Substitutions in a nanobody directed at a Maribacter DUF4240 protein

The target was a DUF4240 domain-containing protein from Maribacter, possibly a single domain of it. The site was a surface of helices and loops bearing both hydrophobic and charged side chains. Structures and outcomes were all computed, so every binding effect below is a prediction.

Target sequence: MNKELFWTIIEDVKEKSNSDNEQLTINFNKRLSVLSIEELLHFQFIYELYEIAIISVPSNLIWTAQFLINEGSYTNTYNFTGWLIIQGKKVYLDALANADTLAQINTPKNNCEYTELRLLAAKLYKEKTGIKKKAFQKVESDFWNKPETEKEQAEIKSEIVLSDIKRDRNWKIPDLEDVLPNLFKKVKINV

Starting nanobody (VHH): EVQLVESGGGLVQPGGSLRLSCAASGSIAGYYYTAWYRQAPGKGRELVAGIDRLGFINYADSVKGRFTISRDNAKNTLYLQMNSLRPEDTAVYYCAFDLFLGAFGEEKDYWGQGTLVTVSS

The predicted pose of the binder on its target:
């Protein structure tokens, strides 16, 4: 298990599922069920690293783009982050560097949400091992403290370029045309 | 239960420096987000600086170039180096840790008791 296999799994499942969330969930379950307990733990770790890069920077324009896609409303944090990850590596990295690139993909109104992958590897790990919550917390903590884990964190971080344009909390919807011009045009036309 | 203890606050002249420390009773390597917040008298609590599990850092605009956040996972300690202090930096400073439970989908915020920083003009 590594970040390359992680993205290969996501993209293969996406391809097989024809943009159907029910099929995505079935196919992710099948694909992750063949992984070893060590691979499941490592998959969960990699998912969490890519998830944190979306969430942890409050000034990230990705949240302004999510707000605009949903016509002026915020969705649940993990719904949107899960959806962005399942779009594949290129869409994920491009959107973090420039959230306006989301105009290049199909962004269905009120359906940019997918949470079912977020904890699936950990669920399968628990099913295969019978481990309880407190014991699993220790397993995760020990995994995070490994030297090889620190190297992989640095490699993942090095791929991620965050936009230097920061969200201004004083922006109104018309101001967003200057910072997200292609996404703004796309969403306004469809409404 | 994780306990957070801030230290390094005090009285300092404008232009001075302080280094705040937040010692955790357990490992901080797995924390989703670790941050310094401040609260001035009669105002709300505001983010000062934060660092995530990947090591991405964000600063409030008011402290950029003057403050530096860092952490030492081996010592389970979060730091805030504060340089070129101004009277408007006067506040109680809190560290906060978000425990990311991953598999169980729970997030918990842990807060220290705070350390007072006074910049007298």
């Amino acid at each position: 298990m590594n970040k390359e296999l992680f993205w290969t799994i996501i993209e293969d499942v996406k391809e097989k599922s024809n943009s159907d969330n029910e099929q995505l969930t079935i196919n992710f379950n099948k694909r992750l069920s063949v992984l070893s307990i060590e691979e499941l733990l490592h998959f969960q770790f990699i998912y969490e690293l890519y998830e944190i890069a979306i969430i942890s920077v409050p000034s990230n324009l990705i949240w302004t783009a999510q707000f605009l896609i949903n016509e002026g409303s915020y969705t649940n944090t993990y719904n949107f982050t899960g959806w962005l990850i399942i779009q594949g590596k290129k869409v994920y990295l491009d959107a973090l560097a420039n959230a306006d690139t989301l105009a290049q993909i199909n962004t269905p109104k009120n359906n940019c949400e997918y949470t079912e992958l977020r904890l699936l590897a950990a669920k399968l790990y628990k099913e295969k091992t019978g481990i309880k919550k407190k014991a699993f917390q220790k397993v995760e903590s020990d995994f995070w403290n490994k030297p090889e884990t620190e190297k992989e964190q640095a490699e993942i971080k090095s791929e991620i370029v965050l936009s230097d344009i920061k969200r201004d909390r004083n922006w109104k919807i018309p101001d967003l045309e200057d910072v997200l011009p292609n996404l703004f045009k796309k969403v306004k036309i469809n409404v | 239960e994780v306990q957070l203890v801030e230290s390094g606050g005090g009285l300092v002249q404008p232009g001075g420096s302080l280094r705040l420390s937040c010692a955790a009773s357990g490992s901080i390597a797995g924390y989703y987000y670790t941050a310094w917040y401040r609260q001035a008298p009669g105002k709300g609590r505001e983010l000062v600086a934060g660092i995530d599990r990947l090591g991405f850092i964000n600063y409030a605009d008011s402290v950029k170039g003057r403050f530096t956040i860092s952490r030492d996972n081996a010592k389970n300690t979060l730091y805030l180096q504060m340089n070129s202090l101004r009277p408007e930096d006067t506040a109680v400073y809190y560290c906060a840790f978000d425990l990311f439970l991953g598999a169980f989908g729970e997030e918990k915020d842990y807060w220290g008791q705070g350390t007072l920083v006074t910049v007298s003009s």

Numbering is sequential along each chain, without an antibody scheme. Residues belong to the binder unless labelled as the target's. Each round was built on and compared with the parent, the best design up to that point.

In round 1, predicted affinity following L101→G in CDR3 was roughly maintained. The pose shifted, but neither residue touched the target consistently, which suggested that the leucine was dispensable. The parent was kept.

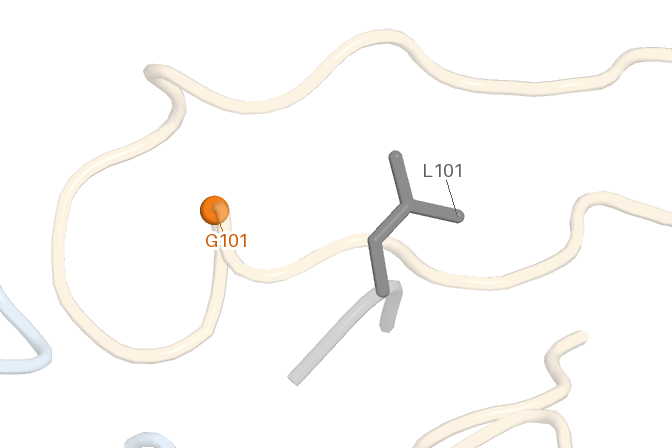
L101→G, with the old binder laid onto the new pose, the old side chain gray and the new orange; target residues, blue in close-ups, are too distant to be drawn here. Throughout, dashed lines are the polar contacts of just the one model drawn; only those that persist from model to model count as bonds in the text.

In round 2, F104→Y in CDR3 was predicted to bind about as well as the parent. Phenylalanine had rested against target K126, K133 and F136, whereas tyrosine lay against target Y74. One aromatic contact apparently compensated for the other, and the parent stayed.

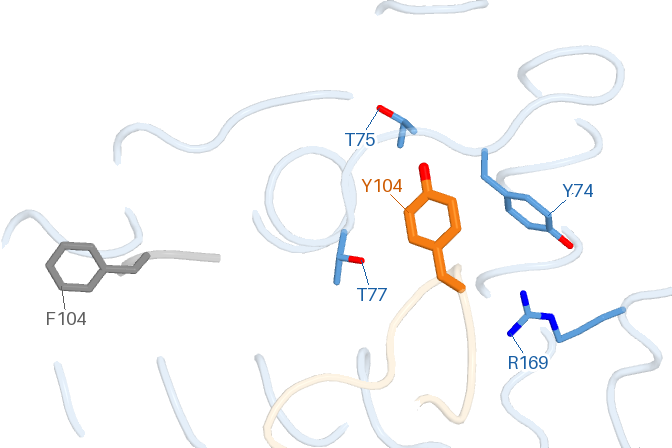
F104→Y near target Y74, T75, T77 and R169, with the old binder laid onto the new pose.

In round 3, F56→N in CDR2 made the modelled interaction far weaker and was discarded. The ring had covered target K157, I160 and L162, and without it no reliable pose emerged. A small polar amide was probably a poor match for this largely hydrophobic patch.

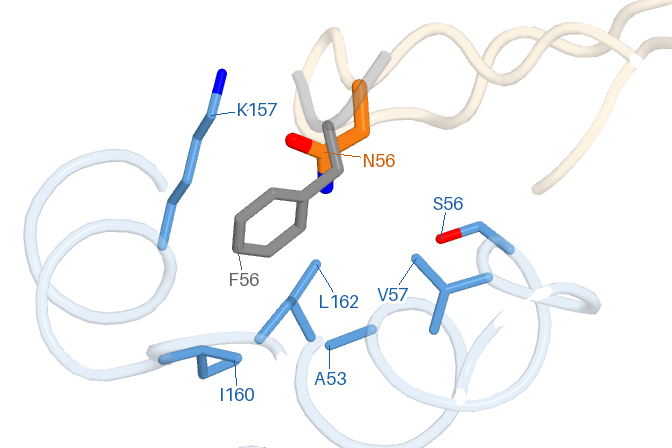
F56→N near target K157, I160 and L162.

In round 4, L101→G + F104→W increased binding according to the model, and the variant became the parent. Tryptophan kept the contacts with target K126, K133 and F136 and added target K132, while G101 grazed target R118 and L119. Since L101→G alone had been neutral, the larger ring plausibly contributed, although it was not tested without the glycine.

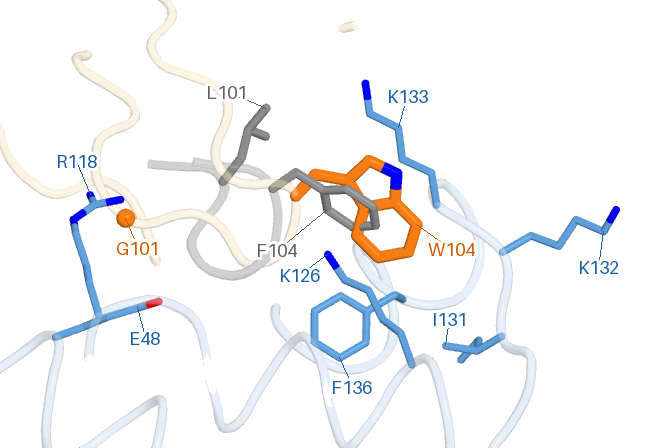
L101→G + F104→W near target R118, K126, K132, K133 and F136.

In round 5, computed affinity after D52→L in CDR2 fell sharply, and the parent was retained. Aspartate had touched target I52 and hydrogen-bonded to target S56. The leucine variant had no dependable pose, possibly because its side chain could not form that bond.

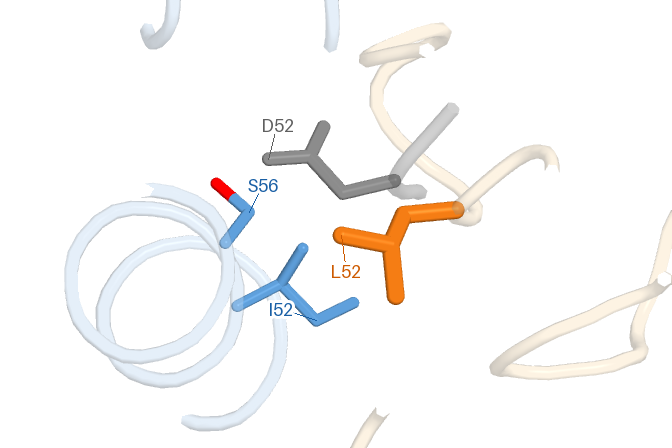
D52→L beside target I52 and S56.

In round 6, Y32→N + L54→E was predicted to bind far worse and was dropped. Y32 in CDR1 had lain against target I52, and L54 in CDR2 among target L49, I52, A53 and I156. The variant could not be placed with confidence. Putting polar groups against these hydrophobic residues was probably costly, but the two effects could not be separated.

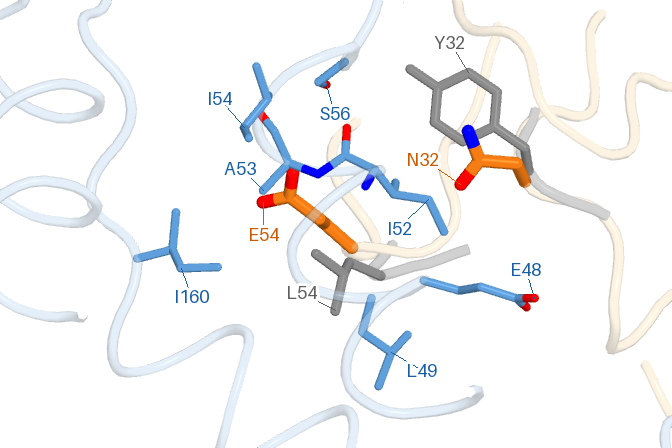
Y32→N + L54→E laid onto the earlier pose, near target L49, I52 and A53.

In round 7, L54→Y + G105→T made the predicted interaction much weaker, again without a reliable pose, and the parent stood. Tyrosine may have been too bulky for the space that L54 filled. G105 in CDR3 had only brushed target L119, but threonine could also have restricted the loop.

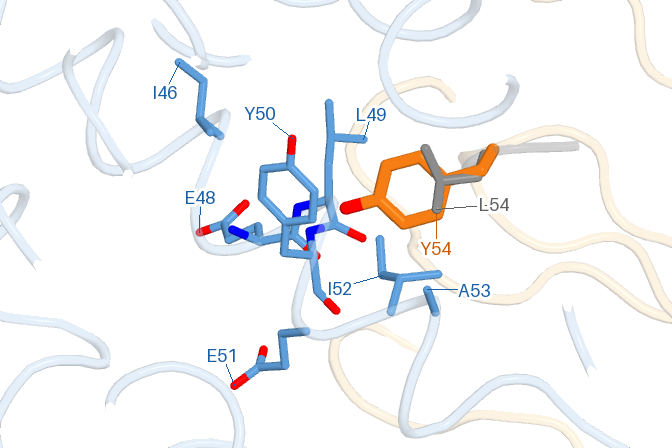
L54→Y laid onto the earlier pose, near target L49, I52 and A53.

In round 8, G30→R + F100→M increased modelled binding, and both were carried forward. In CDR3, F100 had only skimmed target Y78 and R118, whereas the more flexible methionine settled against target E48 and I52. In CDR1, R30 made light contact with target Q137 and W144, little more than glycine had. The contacts pointed toward methionine, but neither substitution was isolated.

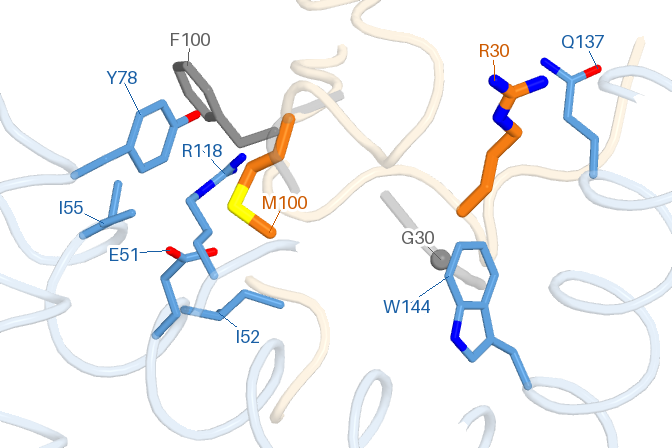
G30→R + F100→M near target I52, Y78, R118, Q137 and W144.

In round 9, predicted affinity following Y32→I decreased, so tyrosine stayed. Isoleucine still met target I52, but W104 lost target K132 and E107 lost its hydrogen bond to target Y78. The cost may therefore have arisen indirectly, through CDR3.

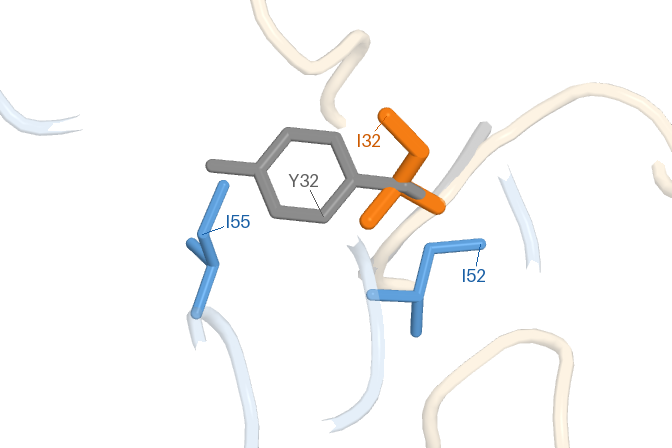
Y32→I beside target I52 and I55.

In round 10, A29→V + R53→I + A103→M was expected to bind about the same and was not adopted. In CDR2, I53 kept arginine's contacts with target I52 and W144 but gave up its salt bridge to target E48. M103 lay against target A122, K123, K126 and F136, where alanine had made little contact, and R30 paired with target E140. V29 remained peripheral. Gains and losses may have cancelled.

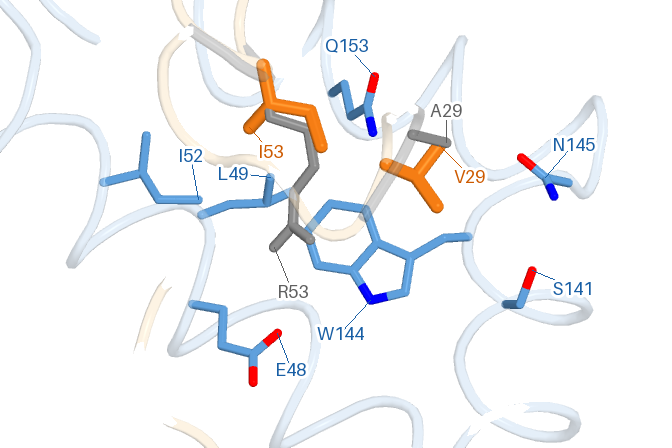
A29→V + R53→I near target E48, I52, S141 and W144.

In round 11, A29→S + D52→N + A103→G strengthened the computed interaction and gave a new parent. S29 in CDR1 turned glancing contacts into packing against target W144 and a hydrogen bond to target N145. N52 bonded to the backbone of target S56, and G103 in CDR3 brushed target I55. The pose shifted, with Y32 gaining a hydrogen bond to target E51 and W104 leaving target K126 and K132. The added polar contacts may have helped, but no single substitution could be credited.

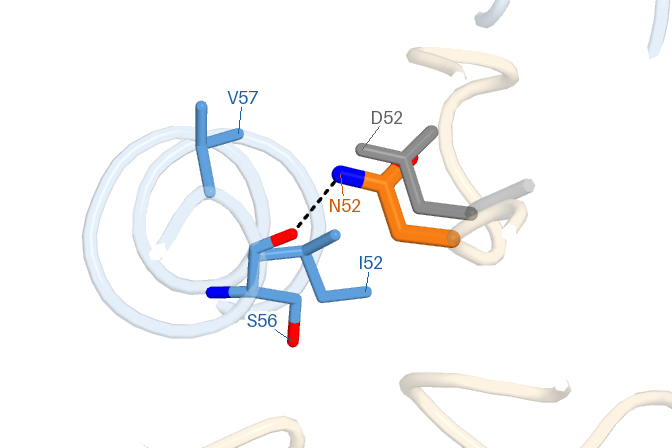
D52→N beside target I52, S56 and V57.

In round 12, M100→R increased binding according to the model and was carried forward. Arginine preserved the backbone hydrogen bond to target Y78 and added a salt bridge to target E48, to which Y32 now also hydrogen-bonded. These gains apparently outweighed the nearby positive charge of target R118.

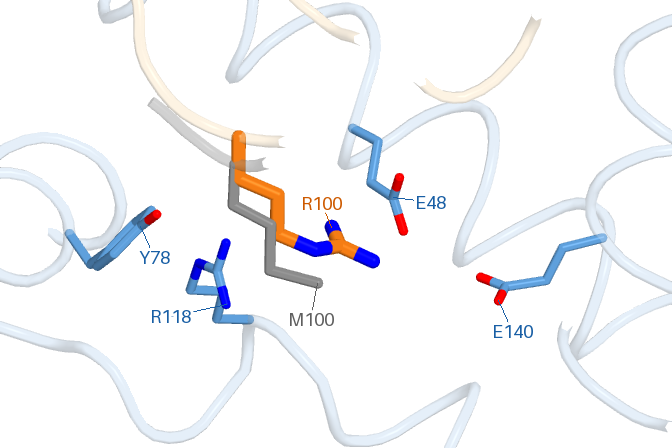
M100→R near target E48, Y78, R118 and E140.

In round 13, predicted affinity following Y32→I dropped steeply, and the parent was kept. Tyrosine now hydrogen-bonded to target E48 and E51, whereas isoleucine offered only nonpolar contact with target I52 and I55. N52 and R53 also lost hydrogen bonds. The penalty exceeded that of round 9, probably because the tyrosine hydroxyl had since acquired partners.

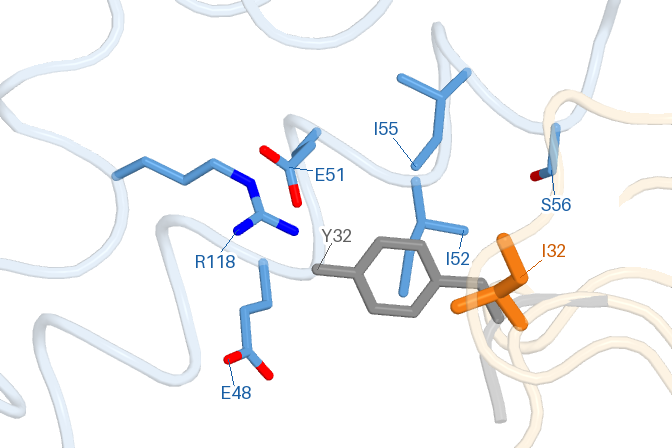
Y32→I near target E48, E51, I52 and I55.

In round 14, G102→F in CDR3 was predicted to bind worse and was discarded. Glycine had lain lightly along target I55 to P58. The ring reached target I55, W63 and T77, but Y32 lost its bond to target E48, suggesting that the bulk disturbed the neighbouring interface.

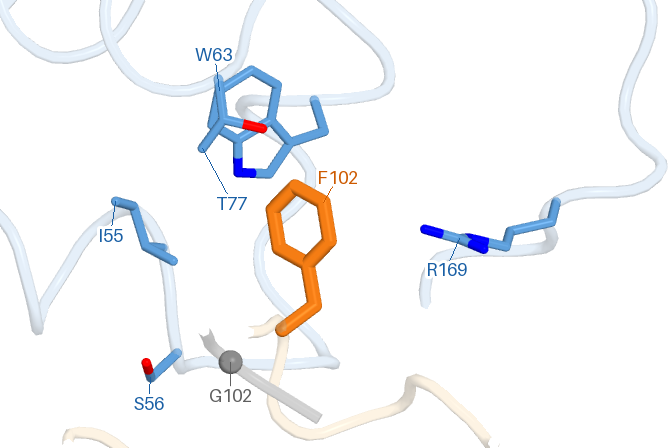
G102→F near target I55, W63 and T77.

In round 15, Y33→L in CDR1 weakened the modelled interaction, leaving the parent in place. Tyrosine had only grazed target S56 and P58, and leucine made no consistent contact. Hydrogen bonds from Y32, R53 and G101 were lost, so the ring may have supported the surrounding loops.

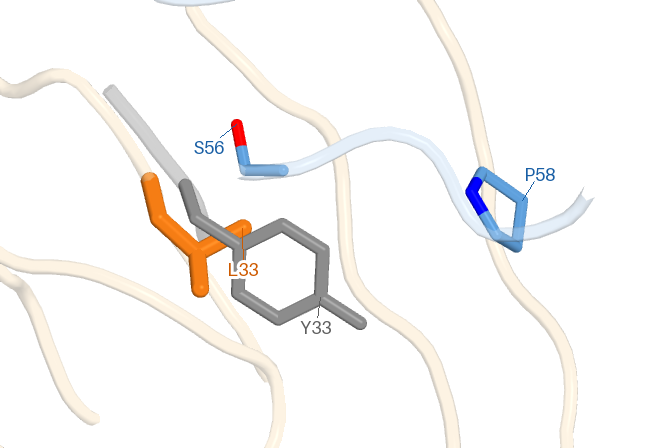
Y33→L near target S56 and P58.

In round 16, F56→I + G101→D greatly decreased computed binding and was rejected. Isoleucine reached target A53 and L162 but no longer covered target V57, K157 and I160. D101 lacked glycine's backbone bond to target S56 and sat near the similarly charged target E140. The pose moved, and Y32 came away from target E48 and E51. Either substitution could have been responsible.

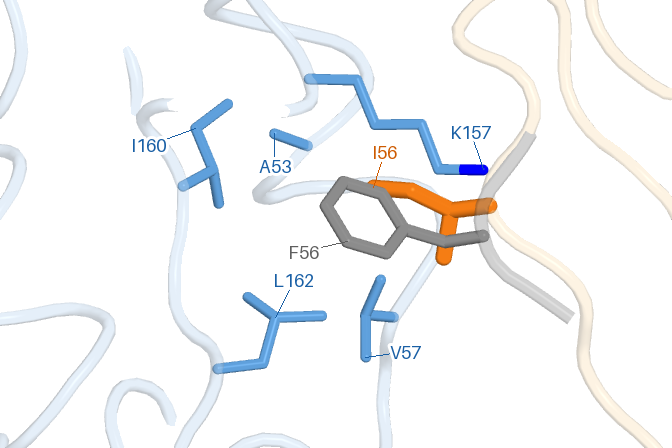
F56→I near target A53, V57, K157, I160 and L162.

In round 17, predicted affinity following Y32→I + G102→F + D109→E decreased, and the parent was retained. In a shifted pose, I32 held only target I52, F102 lay against target Q44, E48 and E140, and R100 lost its salt bridge. Position 109 in CDR3 had no stable contact before or after. The result agreed in direction with the separate tests of Y32→I and G102→F.

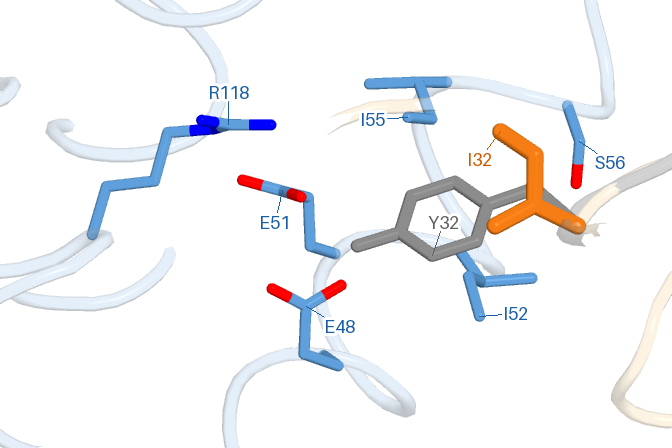
Y32→I near target E48, E51 and I52.

In round 18, N52→D + R53→Q was predicted to bind far worse and was dropped. Aspartate still bonded to target S56, though no longer to its backbone. Glutamine stayed against target I52 and W144 but lacked arginine's hydrogen bonds to target W144 and Q153, and the pose shifted. Those losses may explain the decline, although earlier poses had tolerated D52 and, in one combination, I53.

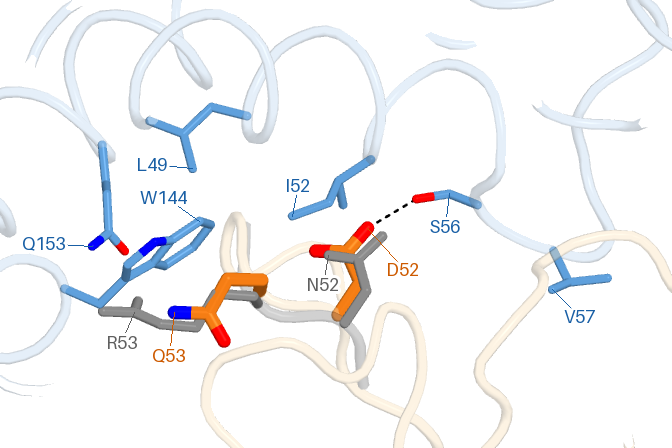
N52→D + R53→Q near target I52, S56, W144 and Q153.

The best design overall came from round 12 and differed from the start by A29→S + G30→R + D52→N + F100→R + L101→G + A103→G + F104→W. It was predicted to bind far better than the starting nanobody, with a confidently modelled interface.

Final sequence: EVQLVESGGGLVQPGGSLRLSCAASGSISRYYYTAWYRQAPGKGRELVAGINRLGFINYADSVKGRFTISRDNAKNTLYLQMNSLRPEDTAVYYCAFDLRGGGWGEEKDYWGQGTLVTVSS

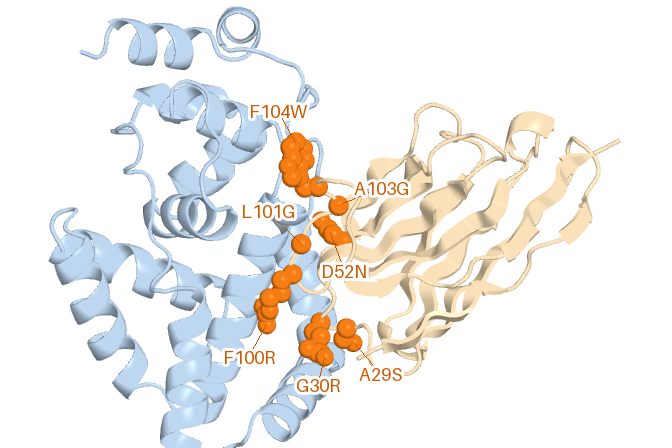
The final complex, with the target pale blue, the binder pale orange and side chains that differ from the start as orange spheres.

The predictions favored a hydrophobic CDR2 core, with leucine at 54 against target L49, I52 and A53, and phenylalanine at 56 over target V57, K157, I160 and L162. Around it they favored polar partners: Y32 and R100 for target E48, Y32 also for target E51, N52 for the backbone of target S56, and R53 for target W144 and Q153. Support was most direct for Y32, F56 and R100, since the best residues at 52, 53 and 54 were mostly tested alongside other substitutions. The models also favored keeping Y33 and the glycines at 101 and 102. W104 ended against target P58 and R169, but its partners varied with the pose. They disfavored smaller side chains at 56, aliphatic ones at 32, 33 and 52, and a bulky ring at 102. Variants with glutamate or tyrosine at 54, or aspartate at 101, also fared poorly, though each carried another substitution.